The nanobody studied here covers a largely helical patch on a rhodanese domain-containing protein from Clostridiaceae. The patch mixes exposed hydrocarbon side chains with small polar groups and several carboxylates. Every structure below is a prediction, and all statements about binding are inferred from those structures without any measurement.

Target sequence: MIMNNSKVKNITSTEAKDLIHENSDTIILDVRTKGEYLSGHIPGAKLASLNLLPDDIDDFEEYKNKPIIIYCASGVRSKTAVNILLENGFSDIHHLYKGFSSWNFDIEK

Starting nanobody: DVQLQASGGGSVQAGGSLRLSCVASQNISDFFSMGWYRQVPGSQRERVALIGNRKITYAGSVEGRFTISRDNAKNSIYLQMNNLKPEDSAVYYCRALAEIFYWGQGTQVTVSS

This is the structural model for those sequences.
């Protein structure tokens, strides 16, 4: 499928930082493994590991209409996660398409 | 590229049972989830059952009547459909989530009253 999807925007790390700063409703989902998350993640990010996301997606129902930043290490796993979110009715998805590898700002442990 | 082959559809009287099978061309333990969906003409495809890494989820309309299962050794999932009703008549599709969603060809289930 090559059709444009208005519910998903690819964003840079700078755009992600700006969105977080400018919109207090922003939710950040880290779809990496727990070990990767504990080694360092974007401040305020919630762990939503890809291998369990299909099982656990209903836990995120309250965020469905909020701006969501979603990322993995390099952008590969998070593409799959974007598809899961779209299937489950998420409407404002911001994909950090170069992943945590591109994140040059503060980190949280 | 994942290929999925669904089978086991057919015609049955209301109250009867059918068992659908879906075999994958790759090791299904590598998928994030698999599931069964169904579609009647003119409607959107709806989820019937999903089997993930941690839990199984059913549509409310089939809960208690349908059972999804997985056999990793045969690279297959199954849908046991008991106490079938005319409203269960549809084309049933197997789906797998790997890097993207992959769909099988449908198998027709027809339930006569």
């Amino acid at each position: 499928m090559i059709m444009n999807n208005s519910k998903v925007k690819n964003i840079t790390s700078t755009e992600a930082k700006d969105l977080i700063h400018e919109n207090s409703d922003t939710i950040i989902l880290d779809v990496r493994t727990k070990g990767e998350y504990l080694s360092g993640h974007i401040p305020g990010a919630k762990l939503a590991s890809l291998n369990l996301l299909p099982d656990d997606i209903d836990d995120f129902e309250e965020y469905k209409n909020k701006p969501i930043i979603i990322y993995c290490a390099s952008g590969v796993r998070s593409k799959t996660a974007v598809n899961i979110l779209l299937e489950n009715g998420f409407s404002d998805i911001h994909h950090l398409y170069k992943g945590f590898s591109s994140w040059n700002f503060d980190i949280e442990k | 590229d994942v290929q999925l082959q669904a089978s086991g559809g057919g015609s049955v009287q209301a109250g009867g049972s059918l068992r659908l099978s879906c075999v994958a061309s790759q090791n299904i333990s590598d998928f994030f989830s698999m599931g069964w969906y169904r579609q009647v003409p003119g409607s959107q495809r709806e989820r019937v059952a999903l089997i993930g890494n941690r839990k199984i989820t059913y549509a409310g309309s089939v809960e208690g009547r349908f059972t999804i299962s997985r056999d990793n050794a045969k690279n297959s999932i199954y849908l046991q459909m008991n106490n079938l009703k005319p409203e269960d008549s549809a084309v049933y599709y197997c789906r797998a989530l790997a890097e993207i969603f992959y769909w099988g060809q449908g198998t027709q289930v027809t339930v006569s009253s």

Residues are numbered sequentially along each chain, without an antibody numbering scheme. In the starting model, the binder's CDR1 lies against target L50, N51, P54 and T80, while CDR2 runs alongside target D55 and D56. CDR3 meets target T80, N83, I84 and E87, and framework residue Y37 also reaches E87. Each variant is made from the best design so far, called the reference, and compared with it. All swaps are in the binder.

## Variant 1: G52L

In the G52L variant, predicted recognition of the target is poorer than in the reference. Binder G52, in CDR2, only grazes target D55, and with leucine there the complex has no reliable model. Glycine takes little room and permits unusual backbone angles, so a branched side chain may crowd or distort the loop.

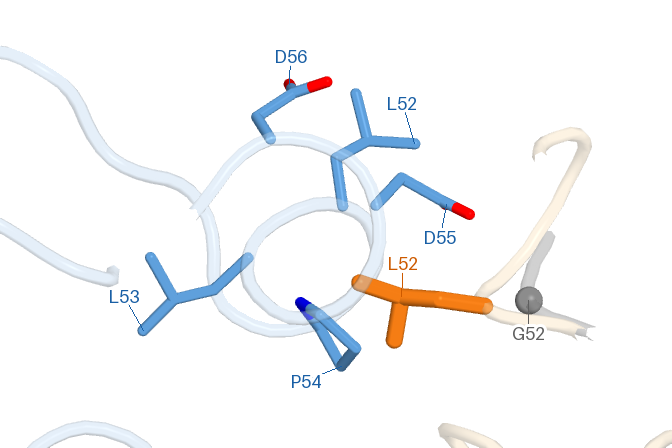
G52L overlaid on the reference pose near target P54, D55 and D56, with the old side chain gray, the new one orange and target residues blue. Each close-up shows one of several predicted models, with close polar atoms joined by dashes; the text goes by what most predictions agree on, which may be fewer bonds.

## Variant 2: F32E/R95D

When introduced into this binder, F32E/R95D is predicted to impair binding severely. In the reference, F32 of CDR1 rests on target L50, N51 and T80, and R95 of CDR3 forms a salt bridge with target E87. The variant has no dependable pose. One swap puts a charge on a partly nonpolar surface and the other would set acid against acid, so either could be responsible.

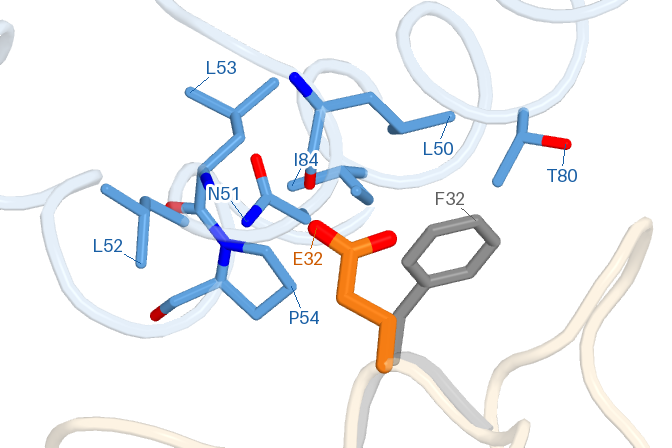
F32E overlaid on the reference pose, with target L50, N51, P54 and T80.

## Variant 3: G52A/K55G

What is modeled in this case is G52A/K55G, and it appears to weaken binding greatly. Binder K55, in CDR2, lies against target D55 and hydrogen-bonds with it, while G52 sits at the edge of the same residue. The variant cannot be placed with confidence. It loses a positive charge beside an acidic surface and moves the loop's flexible glycine, but these effects cannot be separated.

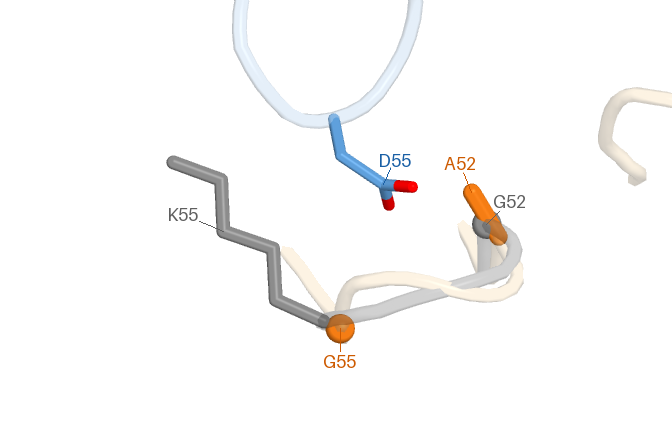
G52A/K55G overlaid on the reference pose beside target D55.

## Variant 4: N53H

With N53H, computed recognition falls below that of the reference. Binder N53, in CDR2, hydrogen-bonds to the backbone of target N51 and uses its own backbone to bond to target D55. Histidine yields no trustworthy pose. Its rigid ring may fit poorly where the small amide approaches the target's main chain.

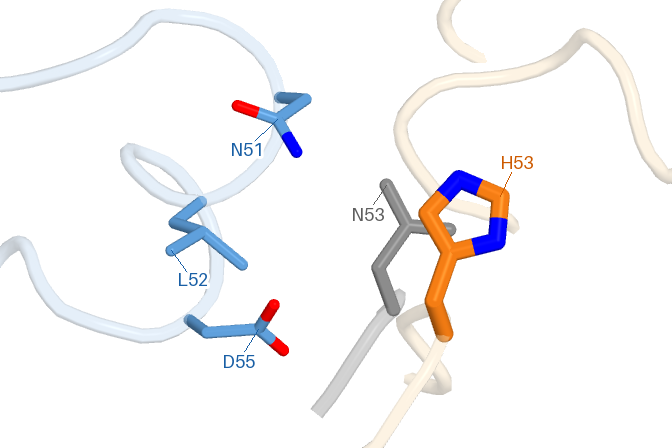
N53H overlaid on the reference pose, with target N51, L52 and D55.

## Variant 5: F32L

Introducing F32L has essentially no effect on predicted binding. Leucine keeps the phenylalanine's packing against target L50 and N51 but no longer reaches T80. This suggests that a nonpolar side chain can serve here without an aromatic ring. With no gain, the reference keeps F32.

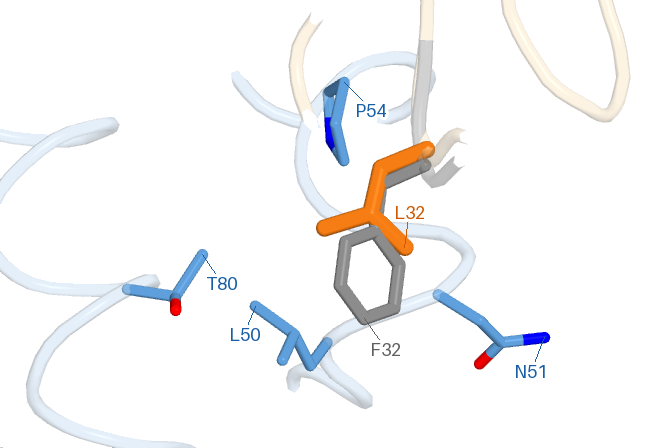
F32L beside target L50, N51, P54 and T80.

## Variant 6: G52K

Modeling G52K suggests that it impairs binding. Lysine might seem a good partner for target D55, which the glycine just brushes, yet no convincing complex emerges. Alongside G52L, the result implies that room or backbone shape matters more at this position than charge.

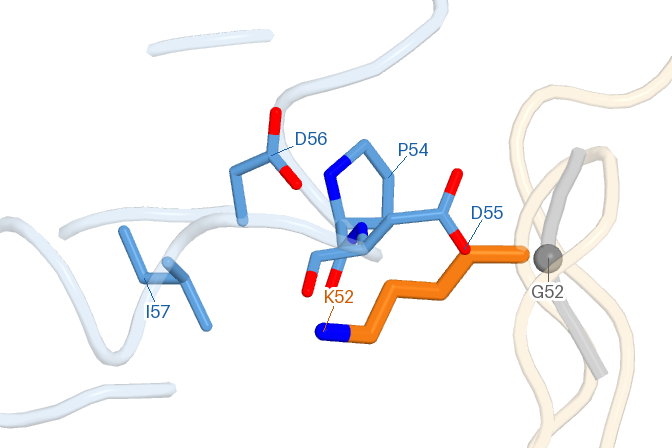
G52K overlaid on the reference pose, with target P54, D55, D56 and I57.

## Variant 7: K55R

The K55R variant is predicted to recognize the target less well than the reference. Arginine retains the positive charge, but its pose is too uncertain to show whether the lysine's packing and hydrogen bonds at target D55 survive. The broad, flat guanidinium group may suit the site less well than a compact amine.

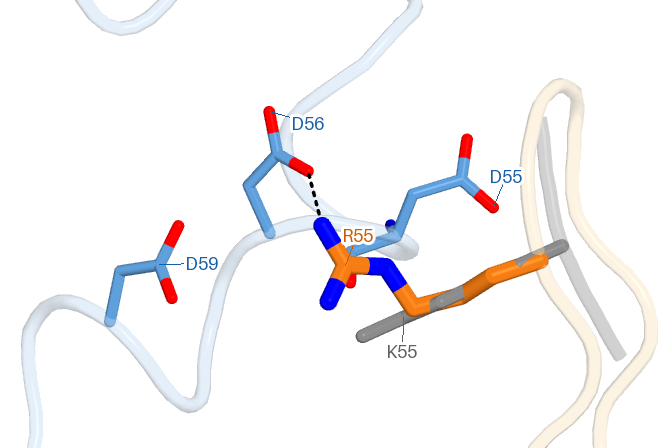
K55R near target D55, D56 and D59.

## Variant 8: E99Q

Placed in this binder, E99Q lowers predicted binding. Binder E99, in CDR3, hydrogen-bonds through its backbone to target T80, and the glutamine variant has no well-defined pose. A backbone bond does not explain a preference between such similar side chains. The lost negative charge is a possible cause.

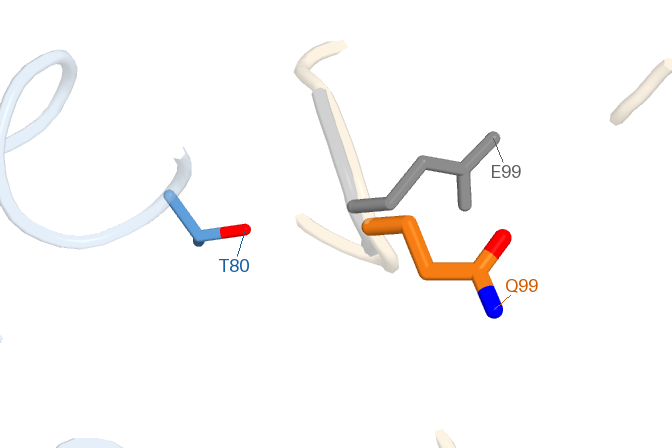
E99Q overlaid on the reference pose beside target T80.

## Variant 9: E99A

The swap modeled here is E99A, and it appears to weaken binding. Alanine could in principle make the same backbone bond to target T80, but its complex is unresolved. Since neither an amide nor a methyl group replaces glutamate, the carboxylate probably contributes, perhaps through attraction to target R77.

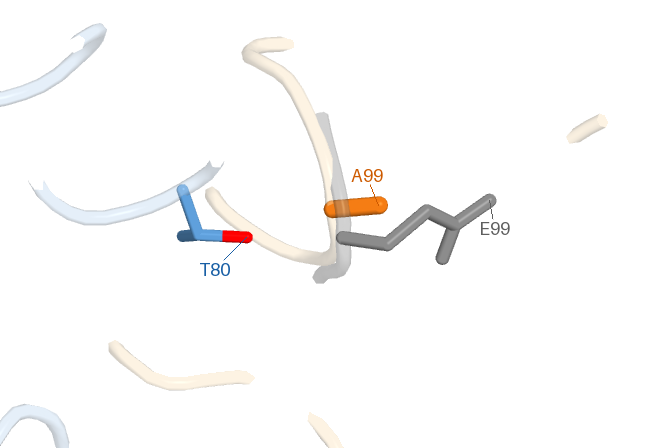
E99A beside target T80.

## Variant 10: F101T

In the F101T variant, modeled recognition is poorer than in the reference. Binder F101, in CDR3, lies across target N83 and E87, whereas threonine gives no reliable placement. A short, polar side chain probably covers too little of this helix. The starting design remains the reference.

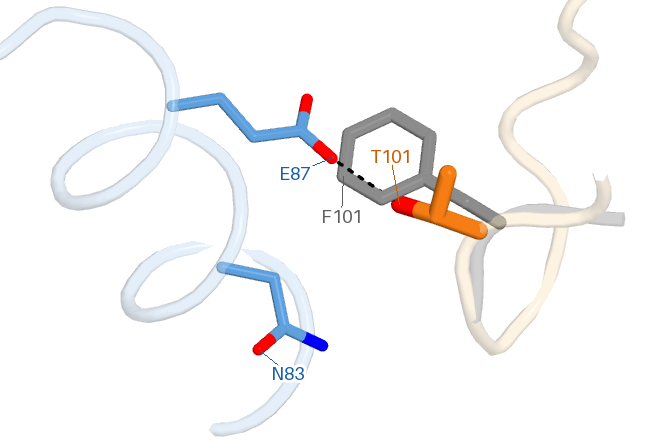
F101T near target N83 and E87.

## Variant 11: F32Y/N53M

When introduced together, F32Y/N53M is predicted to improve binding greatly. Y32 packs against target L50 and N51, though it gives up T80. M53 trades the hydrogen bond to the backbone of target N51 for nonpolar contact with target L52, and keeps its backbone bond to D55.

CDR3 also resettles. Binder L97 leaves target I84 and gains P54, E99 meets target R77, and F101 moves off target E87 to lie on T80 and I84. The gain may come from this overall seating, and this comparison cannot assign it to either swap. Both are carried into the new reference.

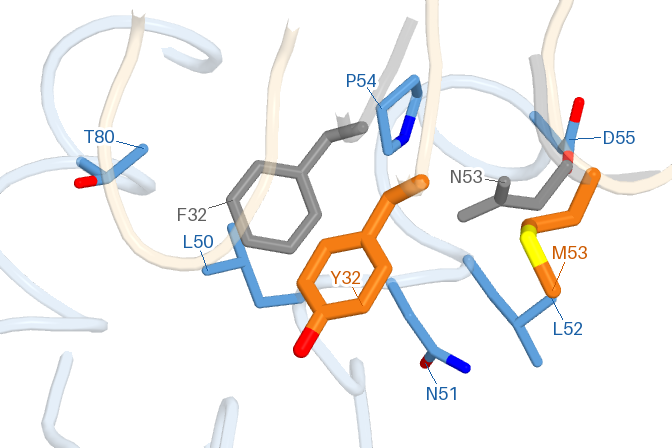
F32Y/N53M among target L50, N51, L52, P54, D55 and T80.

## Variant 12: F101G

What is modeled here is F101G, and it appears to impair binding. The packing of phenylalanine on target T80 and I84 shrinks to a glancing contact with T80. Elsewhere, binder R47 pairs with target D58, binder L50 meets target P54, and binder L97 rests on target T80. These additions apparently do not make up for the missing side chain.

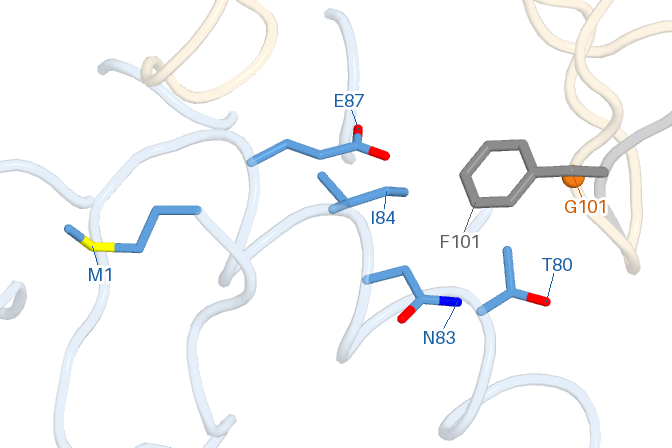
F101G near target T80, N83, I84 and E87.

## Variant 13: F101L

In the F101L variant, predicted recognition is improved over the reference. Leucine stays on target T80, and binder L97 takes over the contact with I84. Binder R47 gains a salt bridge to target D58 and binder L50 packs on target P54, while Y32 loses touch with target L50.

The R47 and binder L50 contacts also arose with glycine, so they cannot explain the gain alone. More likely, leucine preserves nonpolar cover while letting its neighbors fit better than the ring does. F101L joins the reference.

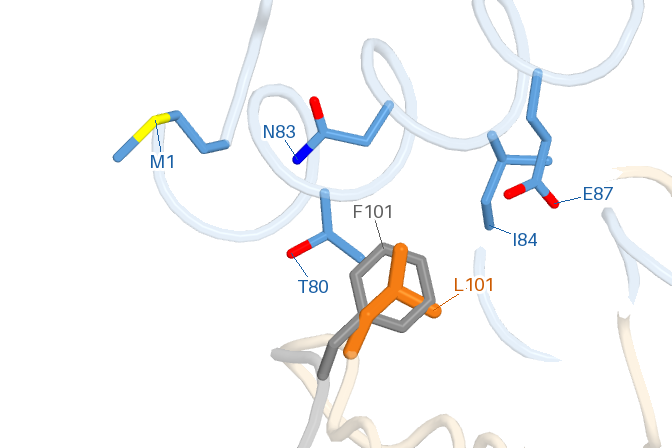
F101L near target T80, N83, I84 and E87.

## Variant 14: M53N

Introducing M53N improves predicted binding. The restored asparagine keeps the backbone bond to target D55 and loses methionine's packing on target L52, without recovering the original bond to N51. The whole pose shifts. Binder Y32 returns to target L50, R47 changes partner from target D58 to E87, and R54 gains a salt bridge with target D55. Binder L50 leaves target P54, and R54 leaves target L52.

The benefit plausibly lies in this new arrangement of charges. Methionine is dispensable in this background, which hints that tyrosine drove the gain from F32Y/N53M, although F32Y is not tested alone. This variant becomes the reference.

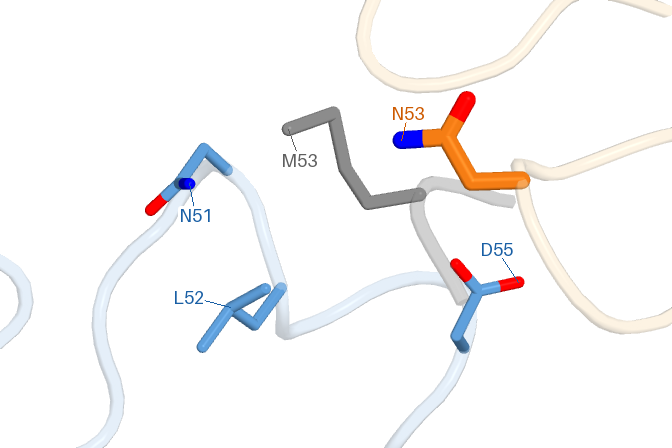
M53N beside target N51, L52 and D55.

## Variant 15: Y32F/A98Q

The pair modeled in this case is Y32F/A98Q, and it appears to impair binding severely. In the reference, Y32 covers target L50 and N51, and A98 of CDR3 lightly touches target L50 and T80. The variant has no credible pose. Loss of the hydroxyl, crowding by glutamine, or both could be the cause.

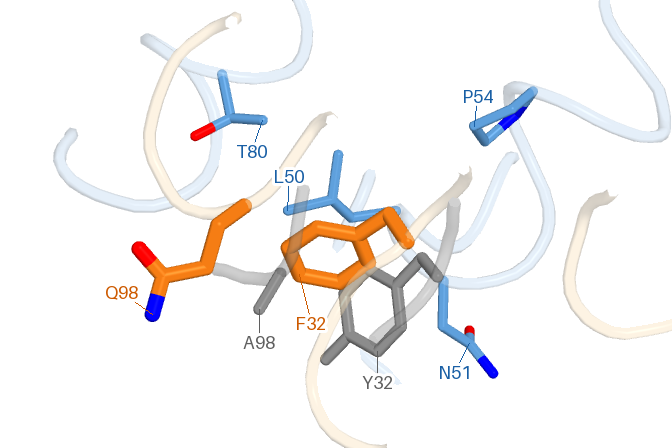
Y32F/A98Q overlaid on the reference pose, with target L50, N51, P54 and T80.

## Variant 16: Y32K

With Y32K, computed recognition is far poorer than in the reference. The ring that covers target L50 and N51 gives way to a flexible, charged chain, and the pose becomes uncertain. Given that leucine is tolerated in the starting design, this site probably needs a substantial, uncharged side chain.

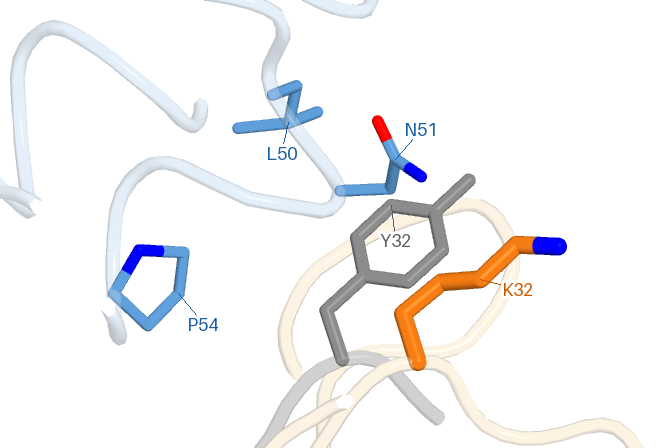
Y32K overlaid on the reference pose, with target L50, N51 and P54.

## Variant 17: R95S

When introduced into this binder, R95S sharply reduces predicted binding. The salt bridge to target E87 disappears, and serine makes no stable contact. Binder Y37 also loses its hydrogen bond to E87, while Y32 and S33 part from target L50 and P54, respectively. Binder R45 pairs with E87 instead, and binder R47 and L50 meet target P54, without rescuing the design. R95 therefore seems to position the wider interface.

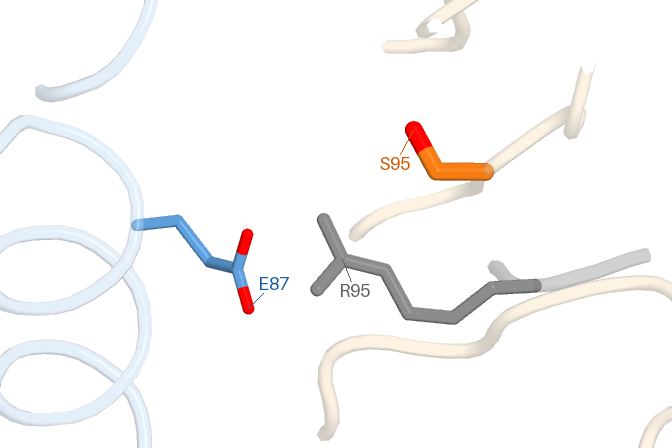
R95S beside target E87.

## The resulting design

The best design is variant 14, which differs from the start by F32Y/F101L. It is predicted to bind far better than the starting nanobody, and its interface is modeled with confidence.

Final sequence: DVQLQASGGGSVQAGGSLRLSCVASQNISDFYSMGWYRQVPGSQRERVALIGNRKITYAGSVEGRFTISRDNAKNSIYLQMNNLKPEDSAVYYCRALAEILYWGQGTQVTVSS

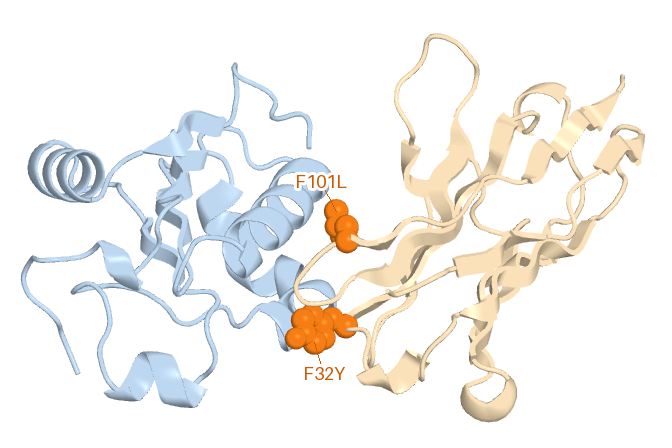
The final complex, with the target pale blue, the binder pale orange and the side chains that differ from the start as orange spheres.

## What the target asks of a binder

The predictions favor complementary partners at two acidic sites. Target E87 is best met by arginine at binder position 95, supported by Y37 and R47. Target D55 receives backbone hydrogen bonds from binder N53, R54 and K55, while R54 forms salt bridges with target D55 and D56, and K55 with target D58. Glycine is preferred at binder position 52, asparagine at 53 and lysine at 55.

The rest of the patch favors well-fitted nonpolar cover. The best design places tyrosine at binder position 32 over target L50 and N51, with S33 against target P54. Binder L97 covers target T80 and I84, and leucine at 101 covers T80 and N83. Glutamate is preferred at binder position 99, beside target R77 and T80.

The models argue against charge at binder position 32, bulk at 52, histidine at 53, very small side chains at 101, and removal of the charges at 95 and 99. Even conservative swaps such as K55R and E99Q lower predicted binding, so each replacement must suit both the shape and the charge of its site.